Designing a minibinder for a Stomoxys calcitrans MD-2-related protein

The target is the MD-2-related lipid-recognition domain-containing protein of Stomoxys calcitrans.

Target sequence: MGRAIIWMWLINIFLYQEATTQVVGVWIKCVSYDPLFGVFQTCNASTSDLSIYIKWLKLPVTSLKGDVLLTYQSAFKPVSLINATWDICKLFKNPGRHYAFHRMYSNIRSFVNINHSCPYNHDLIISSLRAERTILPFPVFPGKYNVTVVINANGEKRVNVKAGITLFWKK

Starting binder: DFLDRLFERIERADDEESLREALREFREIVREHEDELDDDLLQIFKAYPIIFEDMRRKDIEMAKFFLSEWVYFFEAVLSSQ

Predicted starting complex, target first:
């Protein structure tokens, strides 16, 4: 099968999946472990608007890591799809192979103010990110997806974001 | 090319057993190319069969569609290396 035919199949599959599934059941929960270091000024989620504002009370942030756990809720137990520690400072300095991170980032980059290596002399903001299955770095299918991100700033766990979406087959 | 047979096996599948055989072939192909995948991608491709089994029980045509999408995804990942 030629490369052009493969790309046309991928485009058609993507467009078909967009027409046949929808994102519902969006939720978010944000917790600060260290309110003297960082607090959430915004933590809201709907299908059209995911907005998170983390105010750093102790700047600069010289190291920034995310412990990411993404799960799919199967019939009886969660299945881990991503379980990784992503070092933001290193990823923007020396990107490497980290395909899952780079695919997800490419889809959200215009909604976040994370676009450079450390240090960060400003707060962390996600503004009006639409909950879409294209954020995930792989083809998604109906079900419940949950993510937990523990953010380590300057060597310690500071804040936690938990979120989830439910996808239905809308035919 | 080396995936053409797998795509044809998925298209011709008409029951749970034939889809499970196609998934087994896909898992073997993924295992043969593990050194071309980073750790995050490898975890994703190892988790997929469990999710596929959950989906397969619901709708055979939906299951065929998503298995094909995952094989295309695998091909795209290898092509981007």
């Amino acid at each position: 099968m030629g490369r052009a035919i493969i790309w046309m199949w991928l485009i058609n599959i993507f467009l078909y999946q967009e027409a046949t599934t929808q994102v519902v059941g969006v939720w978010i929960k944000c917790v600060s472990y260290d309110p003297l270091f960082g607090v959430f000024q915004t933590c809201n989620a709907s299908t059209s608007d995911l907005s998170i504002y983390i105010k750093w009370l102790k700047l600069p942030v010289t190291s920034l890591k995310g412990d990411v756990l993404l799960t799919y809720q199967s019939a009886f137990k969660p299945v881990s799809l991503i379980n990784a520690t992503w070092d933001i400072c290193k990823l923007f300095k020396n990107p490497g192979r980290h395909y899952a991170f780079h695919r997800m980032y490419s889809n959200i980059r215009s909604f976040v103010n994370i676009n450079h290596s450390c240090p960060y002399n400003h707060d962390l903001i996600i503004s009006s990110l639409r909950a879409e299955r294209t954020i995930l770095p792989f083809p998604v299918f109906p079900g419940k997806y949950n993510v937990t991100v523990v953010i380590n700033a300057n060597g310690e766990k500071r804040v936690n974001v938990k979120a989830g979406i439910t996808l239905f087959w809308k035919k | 090319d080396f995936l053409d047979r797998l795509f044809e096996r998925i298209e011709r599948a008409d029951d749970e057993e034939s889809l499970r055989e196609a998934l087994r072939e896909f898992r073997e192909i993924v295992r043969e190319h593990e050194d071309e995948l980073d750790d995050d991608l490898l975890q994703i491709f190892k988790a997929y069969p469990i999710i596929f089994e959950d989906m397969r029980r619901k709708d055979i045509e939906m299951a065929k569609f998503f298995l094909s999408e995952w094989v295309y995804f695998f091909e795209a990942v290898l092509s981007s290396q």

All structures and binding outcomes here are computed predictions, not measurements.

1. Problem: After the binder mutations Phe73Leu and Gln81Asn, how well does the design bind? Solution: Far less well, the prediction says, so the starting design remains the current lead. Leu73 still meets target Phe138 and Pro139, but may fit them less fully than an aromatic ring. Binder residue 81 only grazes the target in either form.

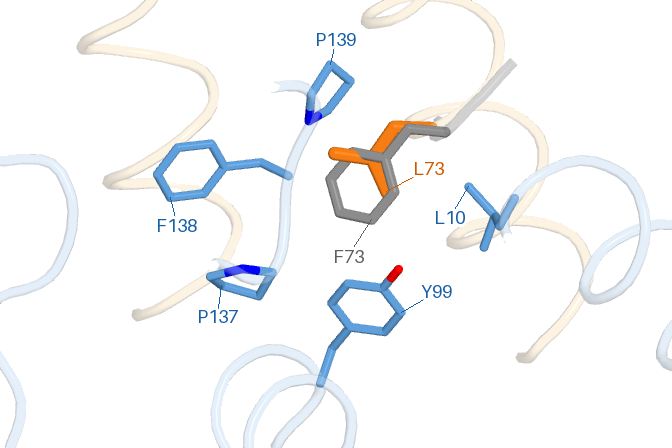
Phe73Leu near target Phe138 and Pro139, with the old side chain gray, the new one orange and target residues blue. Throughout, dashed lines are the polar contacts of just the one model drawn; some don't hold up in repeat predictions, and the text doesn't count them.

2. Problem: In what direction, if any, do Ile44Val, Ala47Ser and Gln81Phe move binding? Solution: Predicted binding moves downward. Val44 keeps target Phe138 but loses Ile82, while Ser47 trades packing against target Leu81 for a hydrogen bond to the Ser80 backbone. Phe81 stays peripheral, so thinner hydrophobic packing is a plausible cause.

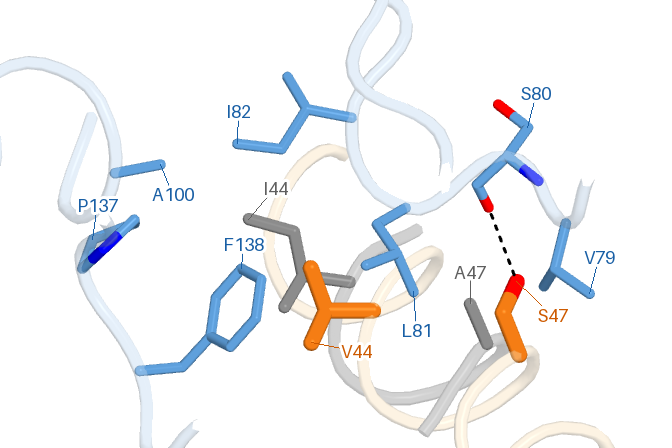
Ile44Val and Ala47Ser with target Ser80, Leu81, Ile82 and Phe138.

3. Problem: Relative to the current lead, should Asp40Glu and Tyr72Arg raise or lower binding? Solution: They are expected to raise it, and both carry forward. Asp40 hydrogen-bonds to target Trp86 and touches Ala100. Glu40 keeps these contacts and adds hydrogen bonds to target His98 and the backbone of Tyr99, Ala100 and Phe101. Its extra methylene seems to bring the carboxylate within reach, though the accompanying mutation may contribute: Arg72 gives up target Trp9 and only brushes Ile13.

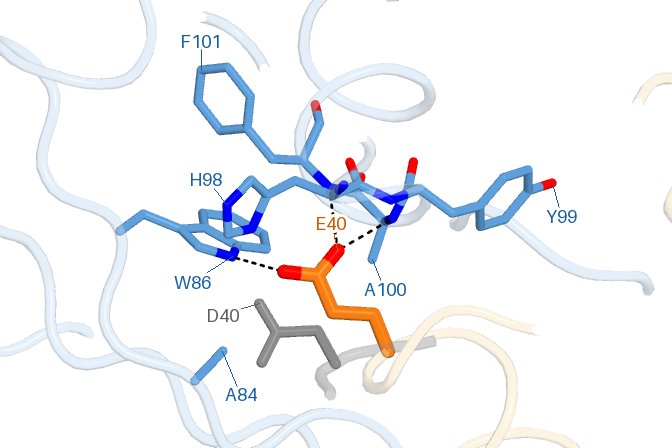
Asp40Glu with target Trp86, His98, Tyr99, Ala100 and Phe101.

4. Problem: If Asp54Glu and Trp70Ser go into the binder, is the complex more or less stable? Solution: More stable, as modelled, and this variant becomes the current lead. Glu54 keeps the aspartate's contacts with target Ser74 and Ala75. Ser70 loses nearly all the tryptophan's contact with target Phe138, Pro139 and Phe141. Binder Asp38 and Ile44 gain packing against target Tyr99 and Leu81, respectively, but the contacts do not clearly explain the improvement.

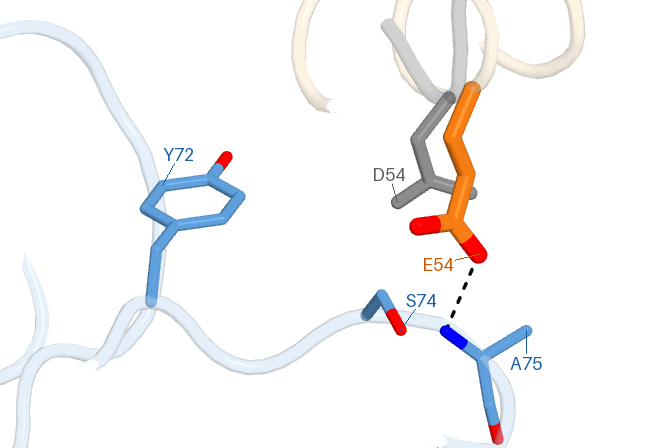
Asp54Glu with target Tyr72, Ser74 and Ala75.

5. Problem: After Glu40Ile and Glu54His, how well does this binder bind? Solution: Far less well, by prediction, and the variant cannot be placed reliably. Isoleucine cannot make the glutamate's side-chain hydrogen bonds around target Trp86 and His98, a likely cost. His54 may also disturb the contact with target Ser74 and Ala75.

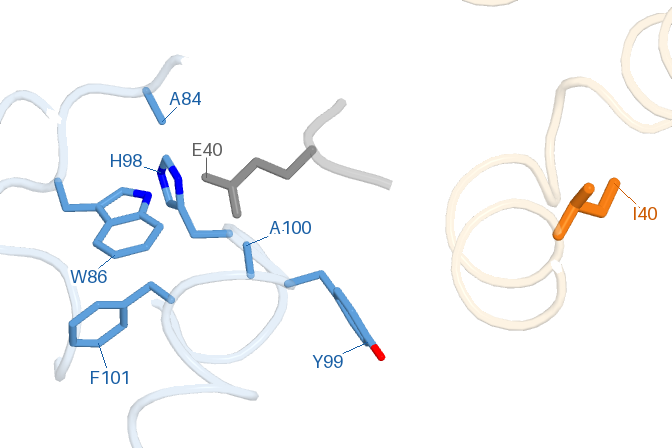
Glu40Ile, laid onto the current lead's pose, with target Trp86 and His98.

6. Problem: Which way, if any, do Glu54Gln, Phe65Val and Ala76Met move binding? Solution: Downward, in the model. The binder shifts, and Gln54 hydrogen-bonds to target Ser74 and the Lys77 backbone instead of Ala75. Val65 loses target Trp169, Met76 loses target Trp9, and binder Glu40 releases the backbone of target Tyr99 and Ala100. The new contacts apparently fail to repay these losses.

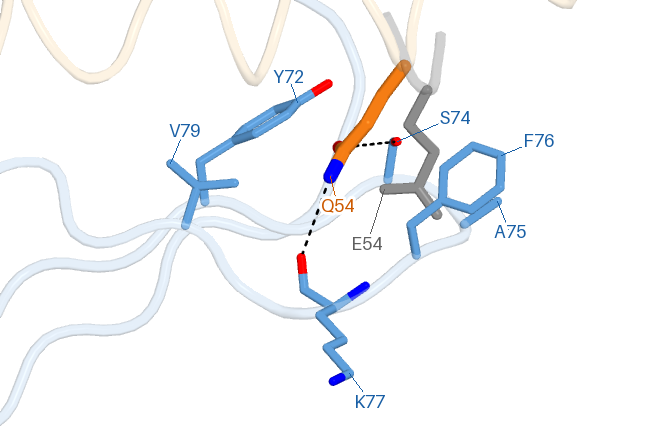
Glu54Gln with target Ser74, Ala75, Phe76 and Lys77.

7. Problem: Should Asp1Ser, Leu41Gln and Tyr48Leu raise or lower binding relative to the current lead? Solution: They raise predicted binding, and all three join the current lead. Binder residue 1 has no lasting target contact either way, Gln41 still rests against target Tyr99, and Leu48 keeps a hydrophobic face on target Phe141. Binder Glu40 regains a hydrogen bond to the target Phe101 backbone, lost in variant 4, but other contacts disappear, leaving the cause unclear.

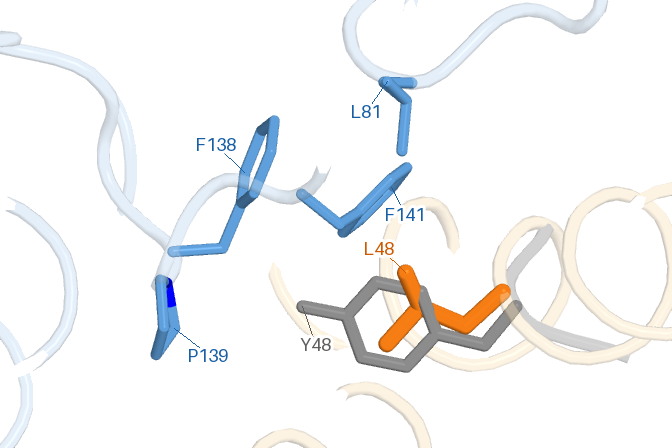
Tyr48Leu with target Leu81, Phe138, Pro139 and Phe141.

8. Problem: With Glu40Asp, Phe52His and Glu54Asp, is the complex more or less stable? Solution: It is predicted to be much less stable. Asp40 touches target Ala100 but loses all the glutamate's hydrogen bonds, suggesting that charge without reach is insufficient. His52 sets a more polar ring against target Phe141, and Asp54 packs less around target Ala75, so either may add to the loss.

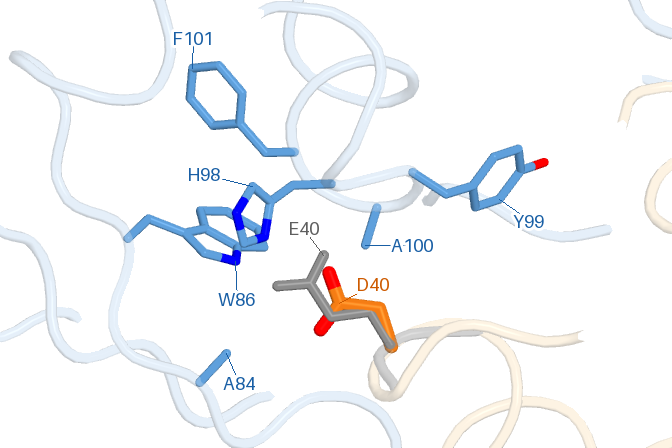
Glu40Asp with target Trp86, His98 and Ala100.

9. Problem: After Ile51Val, Phe65Leu and Arg72Leu, how well does this binder bind? Solution: Predicted binding is far weaker. Ile51 nestles among target Tyr72, Val79, Leu81 and Phe141, whereas valine reaches only the aromatic residues. Leu65 keeps target Tyr16 but loses Thr20 and Trp169. Leu72 gains target Trp9 and Ile13, apparently too little to offset the lost packing.

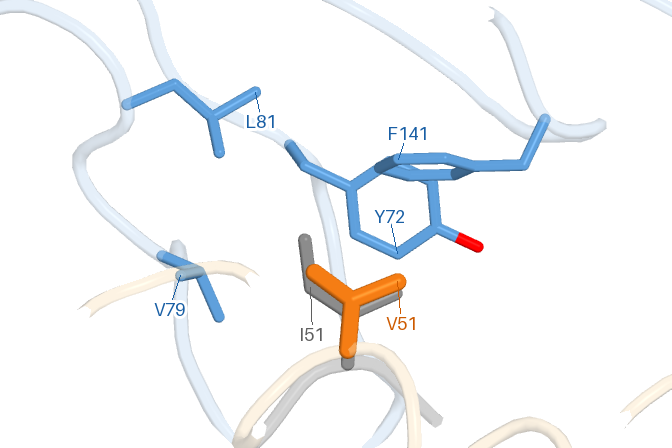
Ile51Val with target Tyr72, Val79, Leu81 and Phe141.

10. Problem: In what direction, if any, do Gln43Asp and Gln81His move binding? Solution: Sharply downward, as computed. Gln43 lies along a target strand, packing against Leu81, Ile82 and Asn83 and hydrogen-bonding to Ser80 and the Asn83 backbone. Aspartate, shorter and lacking the amide donor, holds none of these. Binder residue 81 has no stable target contact before or after, making position 43 the likelier cause.

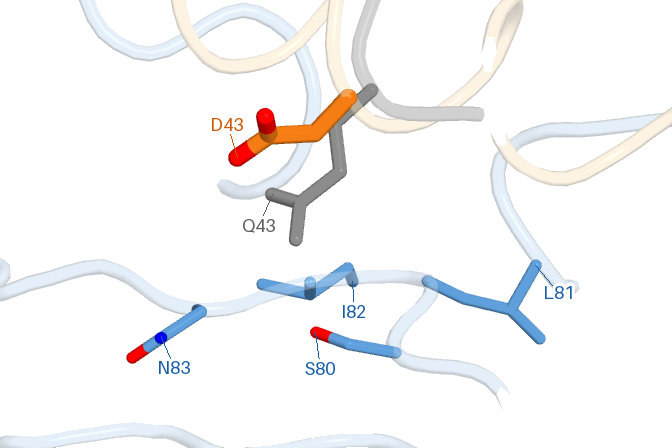
Gln43Asp with target Ser80, Leu81, Ile82 and Asn83.

11. Problem: Compared with the current lead, should Glu69Trp and Ala76Ile raise or lower binding? Solution: They are expected to lower it greatly. In the current lead, Glu69 lies against target Tyr16, and Ala76 against target Trp9 and Leu10. Bulkier side chains might crowd this helical surface, but the variant gives no dependable structure to check.

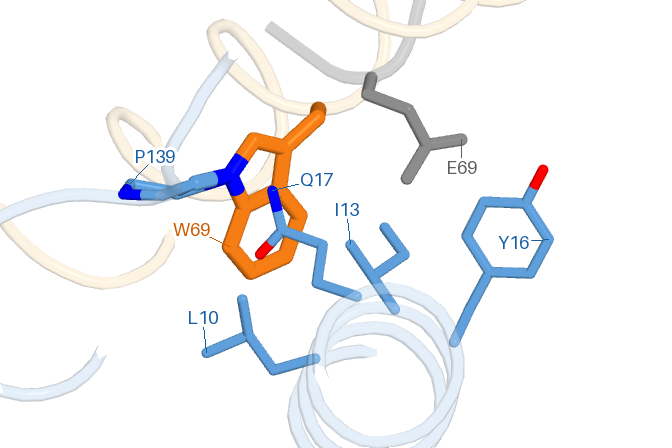
Glu69Trp with target Ile13, Tyr16 and Gln17.

12. Problem: If Glu54Lys, Met55Arg and Phe66Ile go in, is the complex more or less stable? Solution: Far less stable, by prediction, with the binder's placement uncertain. The mutations reverse a charge beside target Ser74 and Ala75, introduce one at target Phe141, and remove a ring that meets target Thr21, Phe141, Pro142 and Trp169. Any of these could be costly.

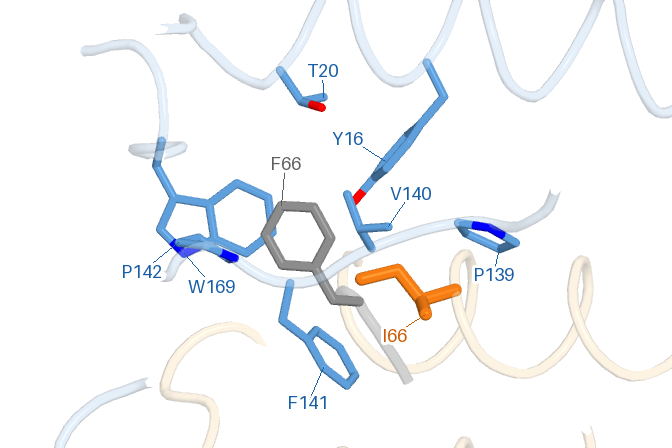
Phe66Ile with target Phe141, Pro142 and Trp169.

13. Problem: After Glu40Asp and Met62Ala, how well does this binder bind? Solution: Much less well, the model suggests, and no trustworthy arrangement emerges. Shortening Glu40 may again break its hydrogen bonds, while alanine probably cannot reach target Pro142 and Trp169 as Met62 does.

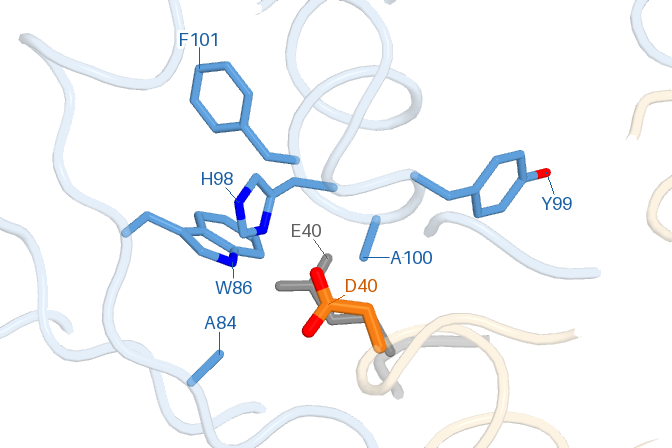
Glu40Asp with target Trp86, His98, Tyr99 and Phe101.

14. Problem: Which way, if any, do Glu40Tyr and Ile51Lys move binding? Solution: Predicted binding falls steeply, and the bound geometry is unresolved. Tyrosine is probably a poor substitute for a carboxylate near target Trp86 and His98, and lysine would bring charge into the hydrophobic patch around target Val79, Leu81 and Phe141.

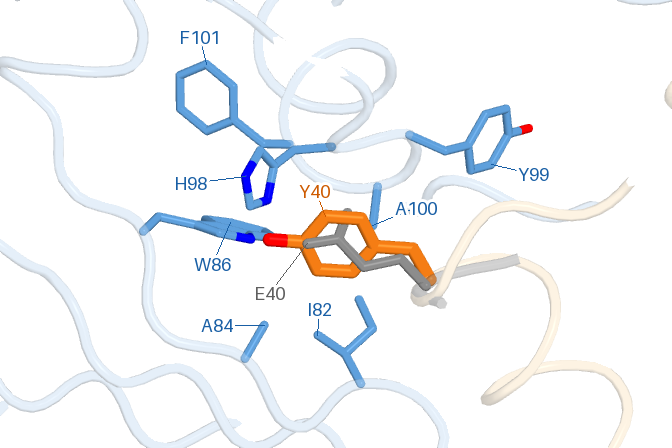
Glu40Tyr, laid onto the current lead's pose, with target Trp86, His98 and Ala100.

15. Problem: Should Ile51Val, Met55Glu and Phe66Met raise or lower binding relative to the current lead? Solution: They lower predicted binding by a wide margin. Val51 loses target Leu81, Glu55 puts a charge against target Phe141, and Met66 keeps that ring but loses target Thr21, Pro142 and Trp169. Binder Met62 and Phe65 also shed contacts, suggesting that the whole hydrophobic cluster loosens.

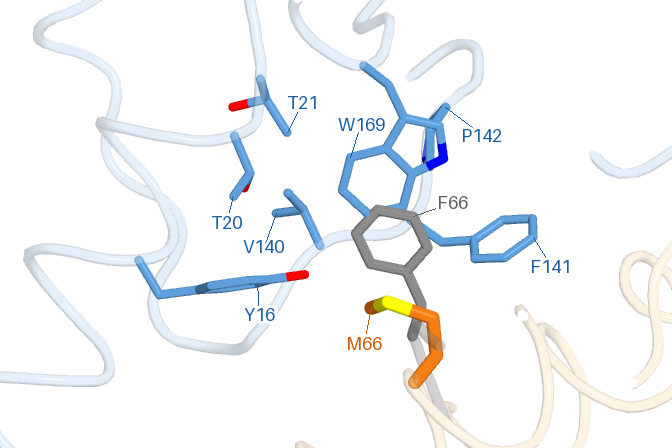
Phe66Met with target Thr21, Phe141, Pro142 and Trp169.

The best design is variant 7, predicted to bind far better than the start. It carries Asp1Ser, Asp40Glu, Leu41Gln, Tyr48Leu, Asp54Glu, Trp70Ser and Tyr72Arg.

Final binder: SFLDRLFERIERADDEESLREALREFREIVREHEDELDDEQLQIFKALPIIFEEMRRKDIEMAKFFLSESVRFFEAVLSSQ

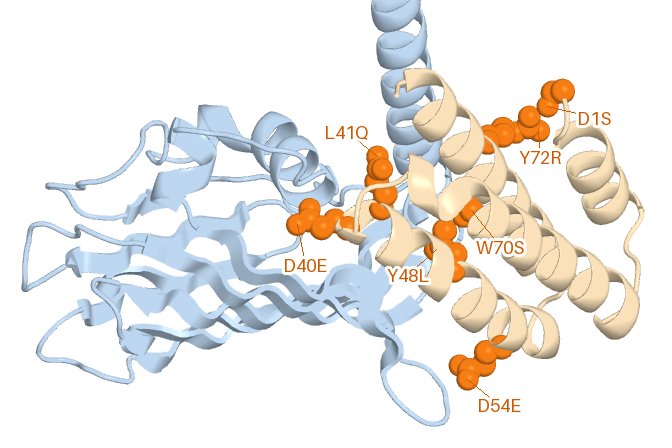
The final complex, with the target pale blue, the binder pale orange and side chains that differ from the start as orange spheres.

What does this target want? Every variant combines mutations, so single-position preferences are inferences. On the binder's third helix, the predictions favor long polar side chains: glutamate at 40 for target Trp86, His98 and the adjoining backbone, and glutamine at 43 for the target strand from Ser80 to Asn83.

They also favor substantial hydrophobic side chains. Binder Ile51, Phe52 and Met55 gather around target Phe141, while Met62, Phe65 and Phe66 on the binder's fourth helix cover target Trp169 and its surroundings. Binder Ile44 and Phe73 meet target Phe138. Bulk is not needed everywhere, since binder Leu48 and Ser70 both arrive in improved variants.

The predictions disfavor shortening binder residues 40 or 43, removing the carboxylate at 40, trimming or charging those hydrophobic anchors, and enlarging 69 and 76 together.